Mutating a minibinder against a putative pre-16S rRNA nuclease

The target is a putative pre-16S rRNA nuclease from Alphaproteobacteria.

Target sequence: MPVTLEDIAKLKSLNKALLALDLGGKRIGVAASDRTWMIASTLEVIQHEKFTLSAKRVKDLYDEKKSCAIVVGLPLNMDGTKGPRAQSAADFVRNFEELYPDIPIVLWDERLSTVAVETILVEADLSRKRRKEVIDKVAANYILQGFLDRMENVCRSTKPL

Starting binder sequence: GEEEKLFRAFERFFDYALETAKDEEQFFRMMHREFEVLMVIFGIDFDELVELIIHGLSASDLSEERKEKIAKYLKKFLEFRRKILEEENQ

Computed backbone of the complex, before any changes:
Amino acid sequence: MPVTLEDIAKLKSLNKALLALDLGGKRIGVAASDRTWMIASTLEVIQHEKFTLSAKRVKDLYDEKKSCAIVVGLPLNMDGTKGPRAQSAADFVRNFEELYPDIPIVLWDERLSTVAVETILVEADLSRKRRKEVIDKVAANYILQGFLDRMENVCRSTKPL
Amino acid sequence: GEEEKLFRAFERFFDYALETAKDEEQFFRMMHREFEVLMVIFGIDFDELVELIIHGLSASDLSEERKEKIAKYLKKFLEFRRKILEEENQ
Repeated sequence: MPVTLEDIAKLKSLNKALLALDLGGKRIGVAASDRTWMIASTLEVIQHEKFTLSAKRVKDLYDEKKSCAIVVGLPLNMDGTKGPRAQSAADFVRNFEELYPDIPIVLWDERLSTVAVETILVEADLSRKRRKEVIDKVAANYILQGFLDRMENVCRSTKPL
Repeated sequence: GEEEKLFRAFERFFDYALETAKDEEQFFRMMHREFEVLMVIFGIDFDELVELIIHGLSASDLSEERKEKIAKYLKKFLEFRRKILEEENQ
């Protein structure tokens, strides 16, 4: 079962990275944070054919980056309902948790990150086709950076005087 | 050309970050995110992007005051990123 944002916030004191996944049908975008949760950088795009191979690669990257949790983008429809991609993401997470039960997973609403990306790409005067191509390549990074920005606020407001 | 387009995109992102960020740390995080996007848009790595931004800045018709301001913040951003990434690799 996925954990809450507050559960993840408690992990900040471990000084470990966060990994983020953008779960697509044929590709999984992966990004990683630095240990202080300041910046997110694109790490890899996994060619996704079989769950077990993809899950193993995610685990390897998780270990290589010395991560403490995984952020999974939840691609909701703009009205908040789950579409086919959101159902596939939920299935991946459930199977991943069965395989690696000790790894905390938090879901993150992609709608909060995708709008910011589109705005930047329009400012760069890219065609609709180019914007989609760029978005597909940076999605995991934007998911993670949006999450890090949220965590910065959560951690700041819980600090004692 | 491509180099002028890149510099104009950087300049717009830079101004957006300055107007939006509530402090210097948030500004640097926004700059990092924007650099990740620019690298993908133009198909170049970080060092290439920085080089092209510096050349675009030098070649631009911006005032010397604006060039100095951009250069100052760019230098601070590069130091911020370098320190973060060095700590991660330790």

All structures and outcomes here are computed, so each verdict reflects a modelled interface rather than a laboratory measurement.

The first design mutates the binder with His32Val and Ile41Leu, both in helix 2, and is predicted to be damaging. Valine still touches target Ile39 but cannot make the histidine's hydrogen bonds to target Ser41 and the Ala40 backbone. Leucine trades target Leu121 for Leu126 and Arg130 while keeping Val134. The lost hydrogen bonds are a plausible cost, though neither mutation is tested alone.

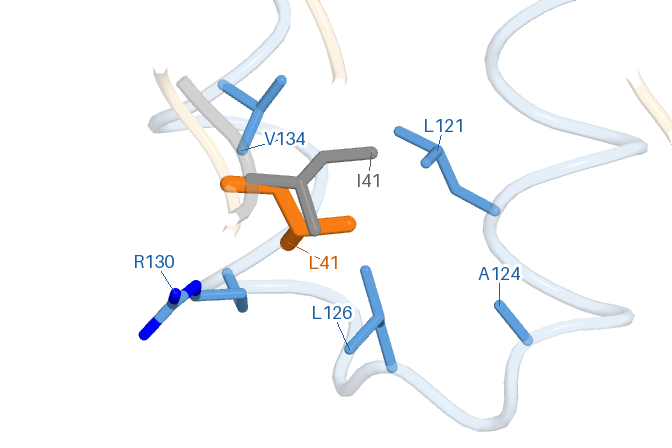
Ile41Leu near target Leu121, Leu126, Arg130 and Val134, with the old side chain gray, the new one orange and target residues blue. In every panel, a dashed line is a polar contact in that particular model; the text follows the consensus of the predictions, so the two can differ.

Ile41Tyr with Leu85Phe is predicted to be tolerated, with no real gain. Tyrosine also moves from target Leu121 to Leu126 and Arg130, and adds a hydrogen bond to the target's Ser127 backbone. In binder helix 4, phenylalanine rests against target Ile39, which leucine only grazed. These added contacts bring no net benefit, and the starting binder remains the parent sequence.

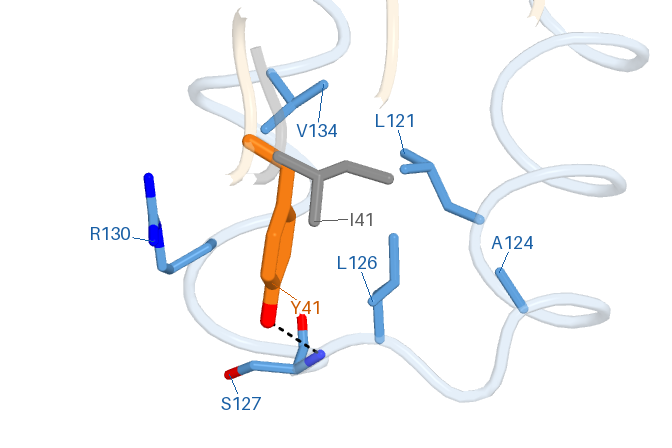
Ile41Tyr beside target Leu121, Leu126, Ser127, Arg130 and Val134.

Pairing Glu36His with Ile41Gln is predicted to be severely damaging. The complex cannot be modelled reliably, so the new contacts are unknown. In the parent, binder Glu36 hydrogen-bonds to target Thr42, and Ile41 lies against target Leu121 and Val134. Disturbing a polar anchor while putting an amide on a hydrophobic patch may be too much at once.

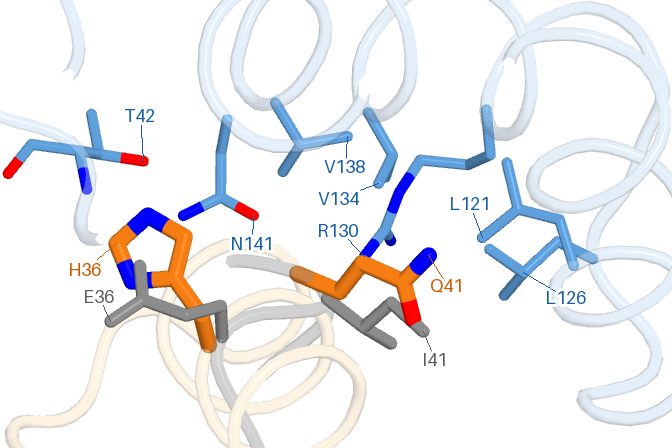
Ile41Gln and Glu36His laid onto the parent's pose, near target Thr42, Leu121, Val134 and Asn141.

Phe80Val and Glu88Lys, both in helix 4, are predicted to be damaging together. Again the binder's placement is uncertain. The parent's Phe80 covers target Met38 and Ile39, which a small valine would probably reach less well. Lysine reverses the charge next to target Asp34 and Arg35, with an effect that cannot be separated out.

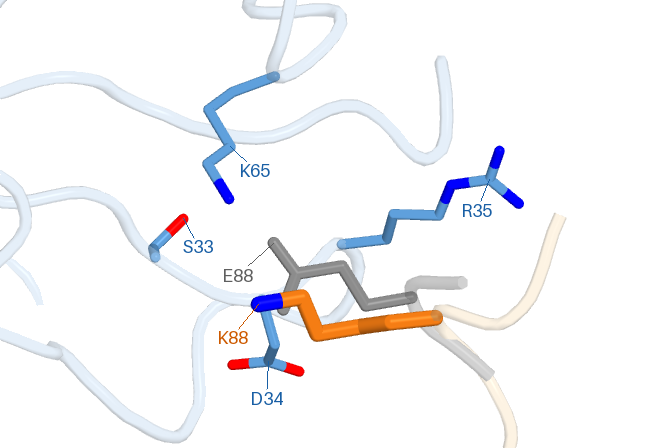
Glu88Lys with target Ser33, Asp34, Arg35 and Lys65.

The next design combines Ala9Ile with Ile41Leu and is predicted to be strongly advantageous. In helix 1, isoleucine reaches target Ala124, where alanine had no lasting contact. Leu41 again sits against target Leu126, Arg130 and Val134. Binder Phe13 gains target Val117, and binder Tyr16 gains target Ala116 and Ile120, suggesting that helix 1 settles more fully onto this hydrophobic surface. Since Ile41Leu also appeared in a damaging pair, its accompanying mutation evidently matters. This design becomes the parent sequence.

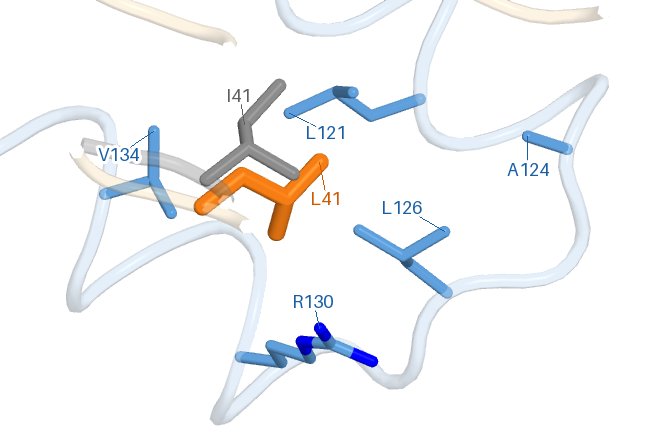
Ile41Leu among target Leu121, Ala124, Leu126, Arg130 and Val134.

For Phe13Ile with Arg33Ile, the predicted effect is damaging. The smaller residue at binder position 13 keeps target Ile120 but loses Val117. Ile33 touches target Asn141, Tyr142 and Gln145 but gives up arginine's salt bridge to Asp149. Binder Tyr16 and Leu41 also shed contacts, so looser hydrophobic packing may contribute.

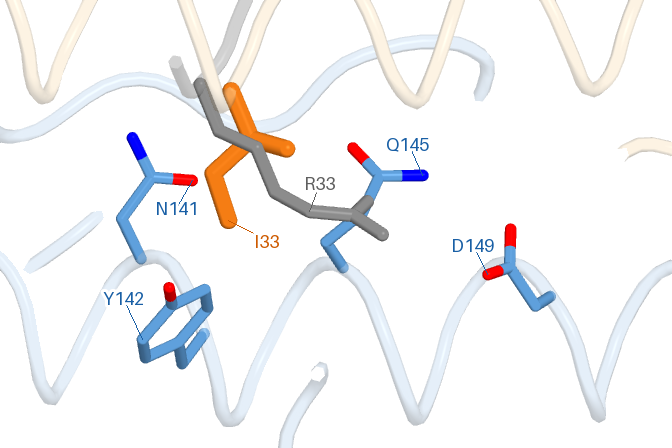
Arg33Ile facing target Asn141, Tyr142, Gln145 and Asp149.

Arg8Thr plus Phe80Tyr is predicted to be tolerated, and the parent sequence stays. Binder Arg8 only brushed target Glu123 and Ala124, so threonine has little to lose. Tyr80 keeps an aromatic ring but leaves target Met38 and only skims Ile39. The salt bridge from binder Arg33 to target Asp149 also disappears, which suggests it is dispensable.

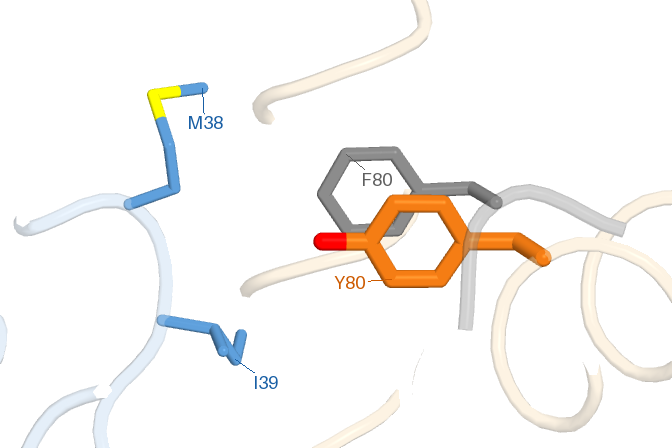
Phe80Tyr next to target Met38 and Ile39.

Glu36Leu together with Ile84Val is predicted to be tolerated, leaving the parent in place. Leucine exchanges hydrogen bonds to target Thr42 and Asn141 for nonpolar contact with Val138 and Asn141, and binder His32 loses its bond to target Ser41. Val84 keeps target Asp34 and Ile39 but not Met38. Hydrophobic contact may compensate for the missing polar bonds.

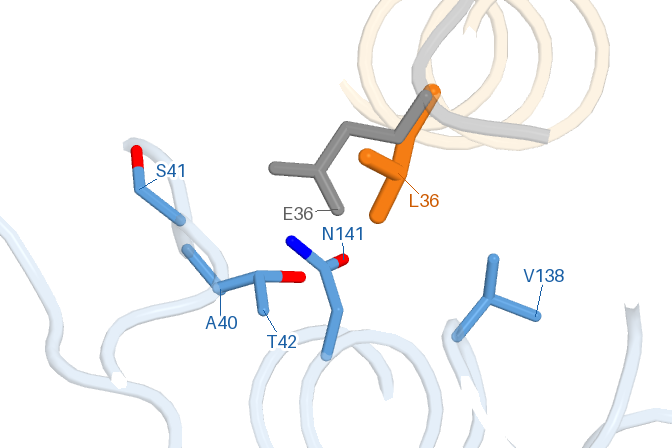
Glu36Leu near target Ala40, Ser41, Thr42, Val138 and Asn141.

A design carrying Arg8Lys and Leu41Tyr is predicted to be damaging. Lys8 makes no persistent contact, replacing an arginine that was already peripheral. Tyr41 meets the same target residues as leucine: Leu126, Arg130 and Val134. The contacts do not explain the decline, though a rigid ring may fit less well than leucine.

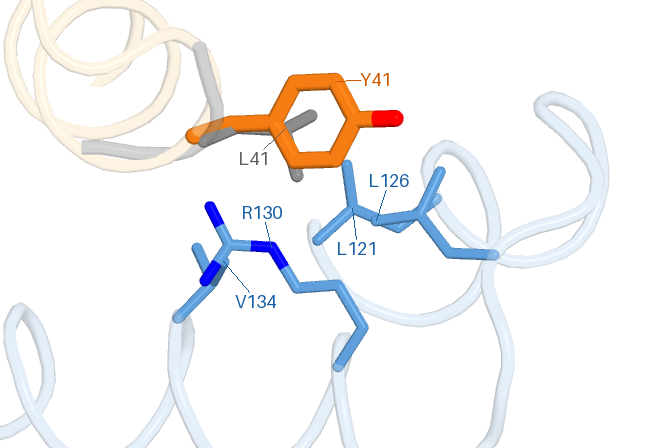
Leu41Tyr against target Leu121, Leu126, Arg130 and Val134.

Glu34Met with Glu88Asp is predicted to be highly damaging. Binder position 34 only grazes target Tyr142 before and after. Asp88, like the glutamate, touches target Asp34 and hydrogen-bonds to the Arg35 backbone. Elsewhere, binder Tyr16 leaves target Ile120 and binder Glu36 loses its bond to target Asn141. These modest shifts do not readily account for so large a drop.

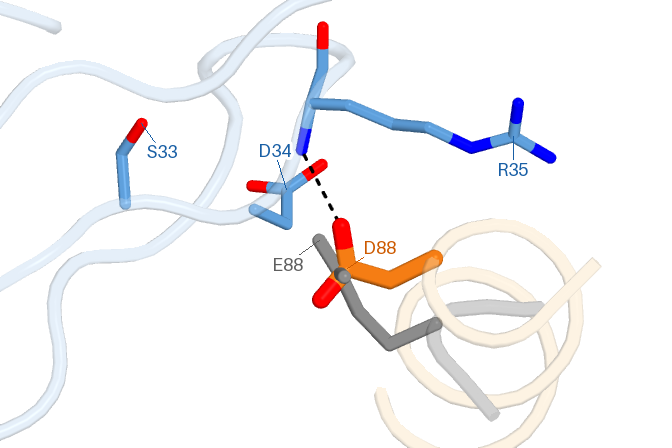
Glu88Asp beside target Ser33, Asp34 and Arg35.

When Tyr16His accompanies Glu88Asp, the design is predicted to be advantageous. Histidine preserves tyrosine's contacts with target Ala116 and Ile120 using a smaller ring. Asp88 now adds a salt bridge and further backbone hydrogen bonding with target Arg35, and the close approach of like charges with target Asp34 eases. That may help, but the same aspartate made no such bridge alongside Glu34Met, so its value seems to depend on context. Both mutations enter the parent sequence.

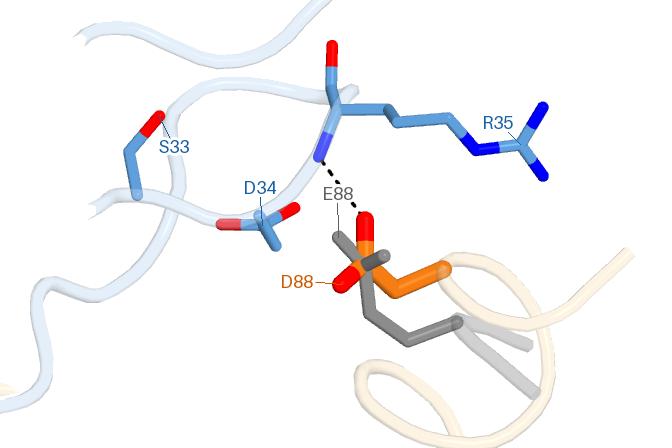
Glu88Asp with the target's Ser33, Asp34 and Arg35.

The combination of Phe80Gly and Asn89Ser is predicted to be damaging. Glycine gives up the ring's contact with target Met38 and Ile39 and is also a poor helix former. Binder position 89 has no stable contact either way, while binder Glu36 slips from target Ser41 and Thr42. As with Phe80Val, loss of aromatic bulk is the likely cause.

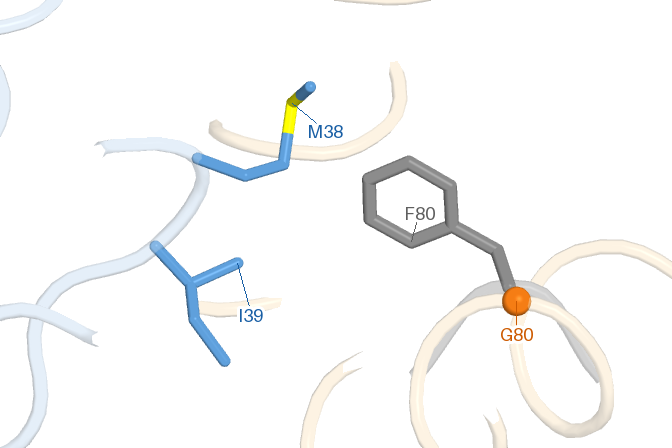
Phe80Gly opposite target Met38 and Ile39.

Introducing Glu25Lys and Leu41Lys is predicted to be severely damaging. Lys25, in helix 2, turns a repulsion with target Glu152 into a salt bridge but approaches the positive target Arg156. Lys41 keeps only target Leu126, losing Val134 and the backbone hydrogen bond to Arg130. A positive charge probably suits this hydrophobic, arginine-flanked site poorly.

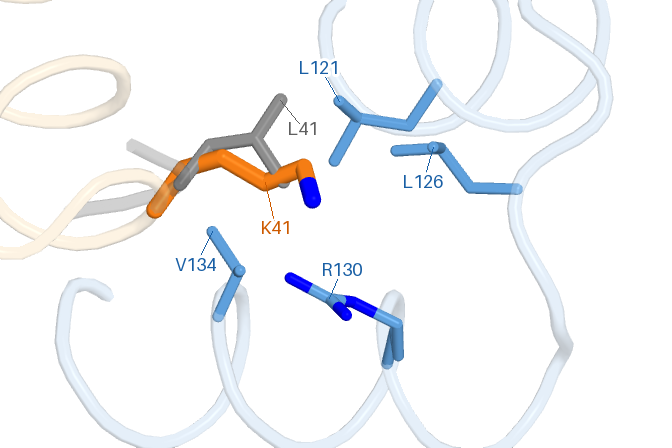
Leu41Lys near target Leu121, Leu126, Arg130 and Val134.

Val37Trp with Leu41Gln is predicted to be strongly damaging. Tryptophan keeps valine's contacts with target Val117, Val138 and Tyr142 and extends to Leu121, Val134 and Ile135. Glutamine retains leucine's partners but brings a polar amide to target Leu126 and Val134. Crowding by the large ring, poor burial of the amide, or both could outweigh the wider contact.

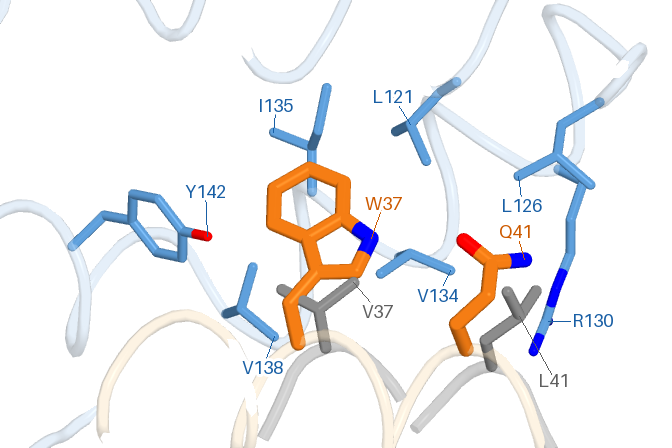
Val37Trp and Leu41Gln among target Leu121, Leu126, Val134, Ile135, Val138 and Tyr142.

Arg33Pro and Ile84Val together are predicted to be advantageous. Proline keeps target Tyr142 but loses Gln145, while Val84 retains isoleucine's contacts with target Asp34, Met38 and Ile39. Binder Lys5 gains a hydrogen bond to the target's Ala124 backbone. Proline usually strains a helix and might shift helix 2 here, but the local contacts offer no clear explanation for the gain. Both mutations are kept.

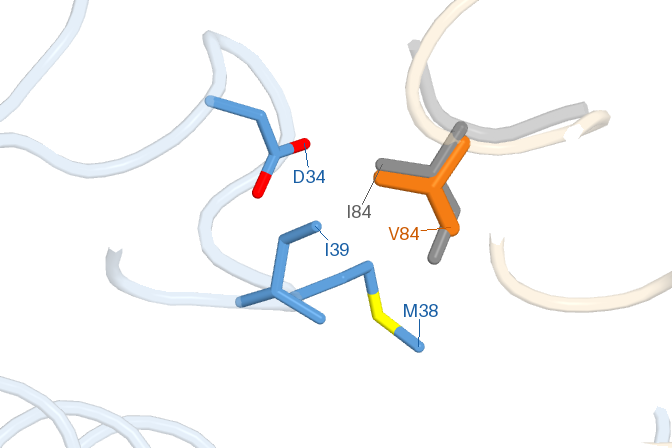
Ile84Val against target Asp34, Met38 and Ile39.

This design is the best overall, with a confidently modelled interface that is predicted to be far better than the starting one. It carries Ala9Ile, Tyr16His, Arg33Pro, Ile41Leu, Ile84Val and Glu88Asp.

Final binder sequence: GEEEKLFRIFERFFDHALETAKDEEQFFRMMHPEFEVLMVLFGIDFDELVELIIHGLSASDLSEERKEKIAKYLKKFLEFRRKVLEEDNQ

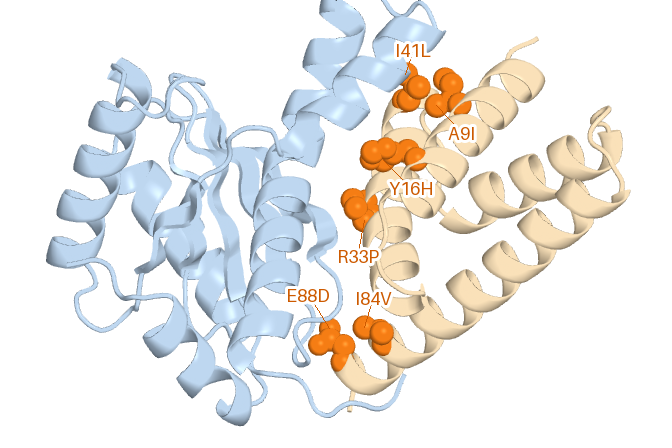
The final complex, with the target pale blue, the binder pale orange and side chains that differ from the start as orange spheres.

The predictions favor hydrophobic coverage of the target's helical face: binder Ile9 on target Ala124, Phe13 on Val117 and Ile120, compact Val37 on Val117, Val138 and Tyr142, and Leu41 on Leu126, Arg130 and Val134. The target's Met38 and Ile39 appear to prefer an aromatic ring at binder position 80, supported by a branched aliphatic residue at 84.

Among polar contacts, the best model has binder His32 bonding to target Ala40 and Ser41, Glu36 to Thr42 and Asn141, Arg29 to Asp149 and Glu152, and Asp88 to Arg35. Position 36 can also accept leucine, and position 33 does not need a charge.

The predictions disfavor glutamine or lysine at binder position 41 and small residues at 80, and give reason for caution about shrinking Phe13, enlarging Val37, or replacing His32 or Glu34. Because every mutation came paired with another, these preferences remain inferences, best supported where a pattern recurs.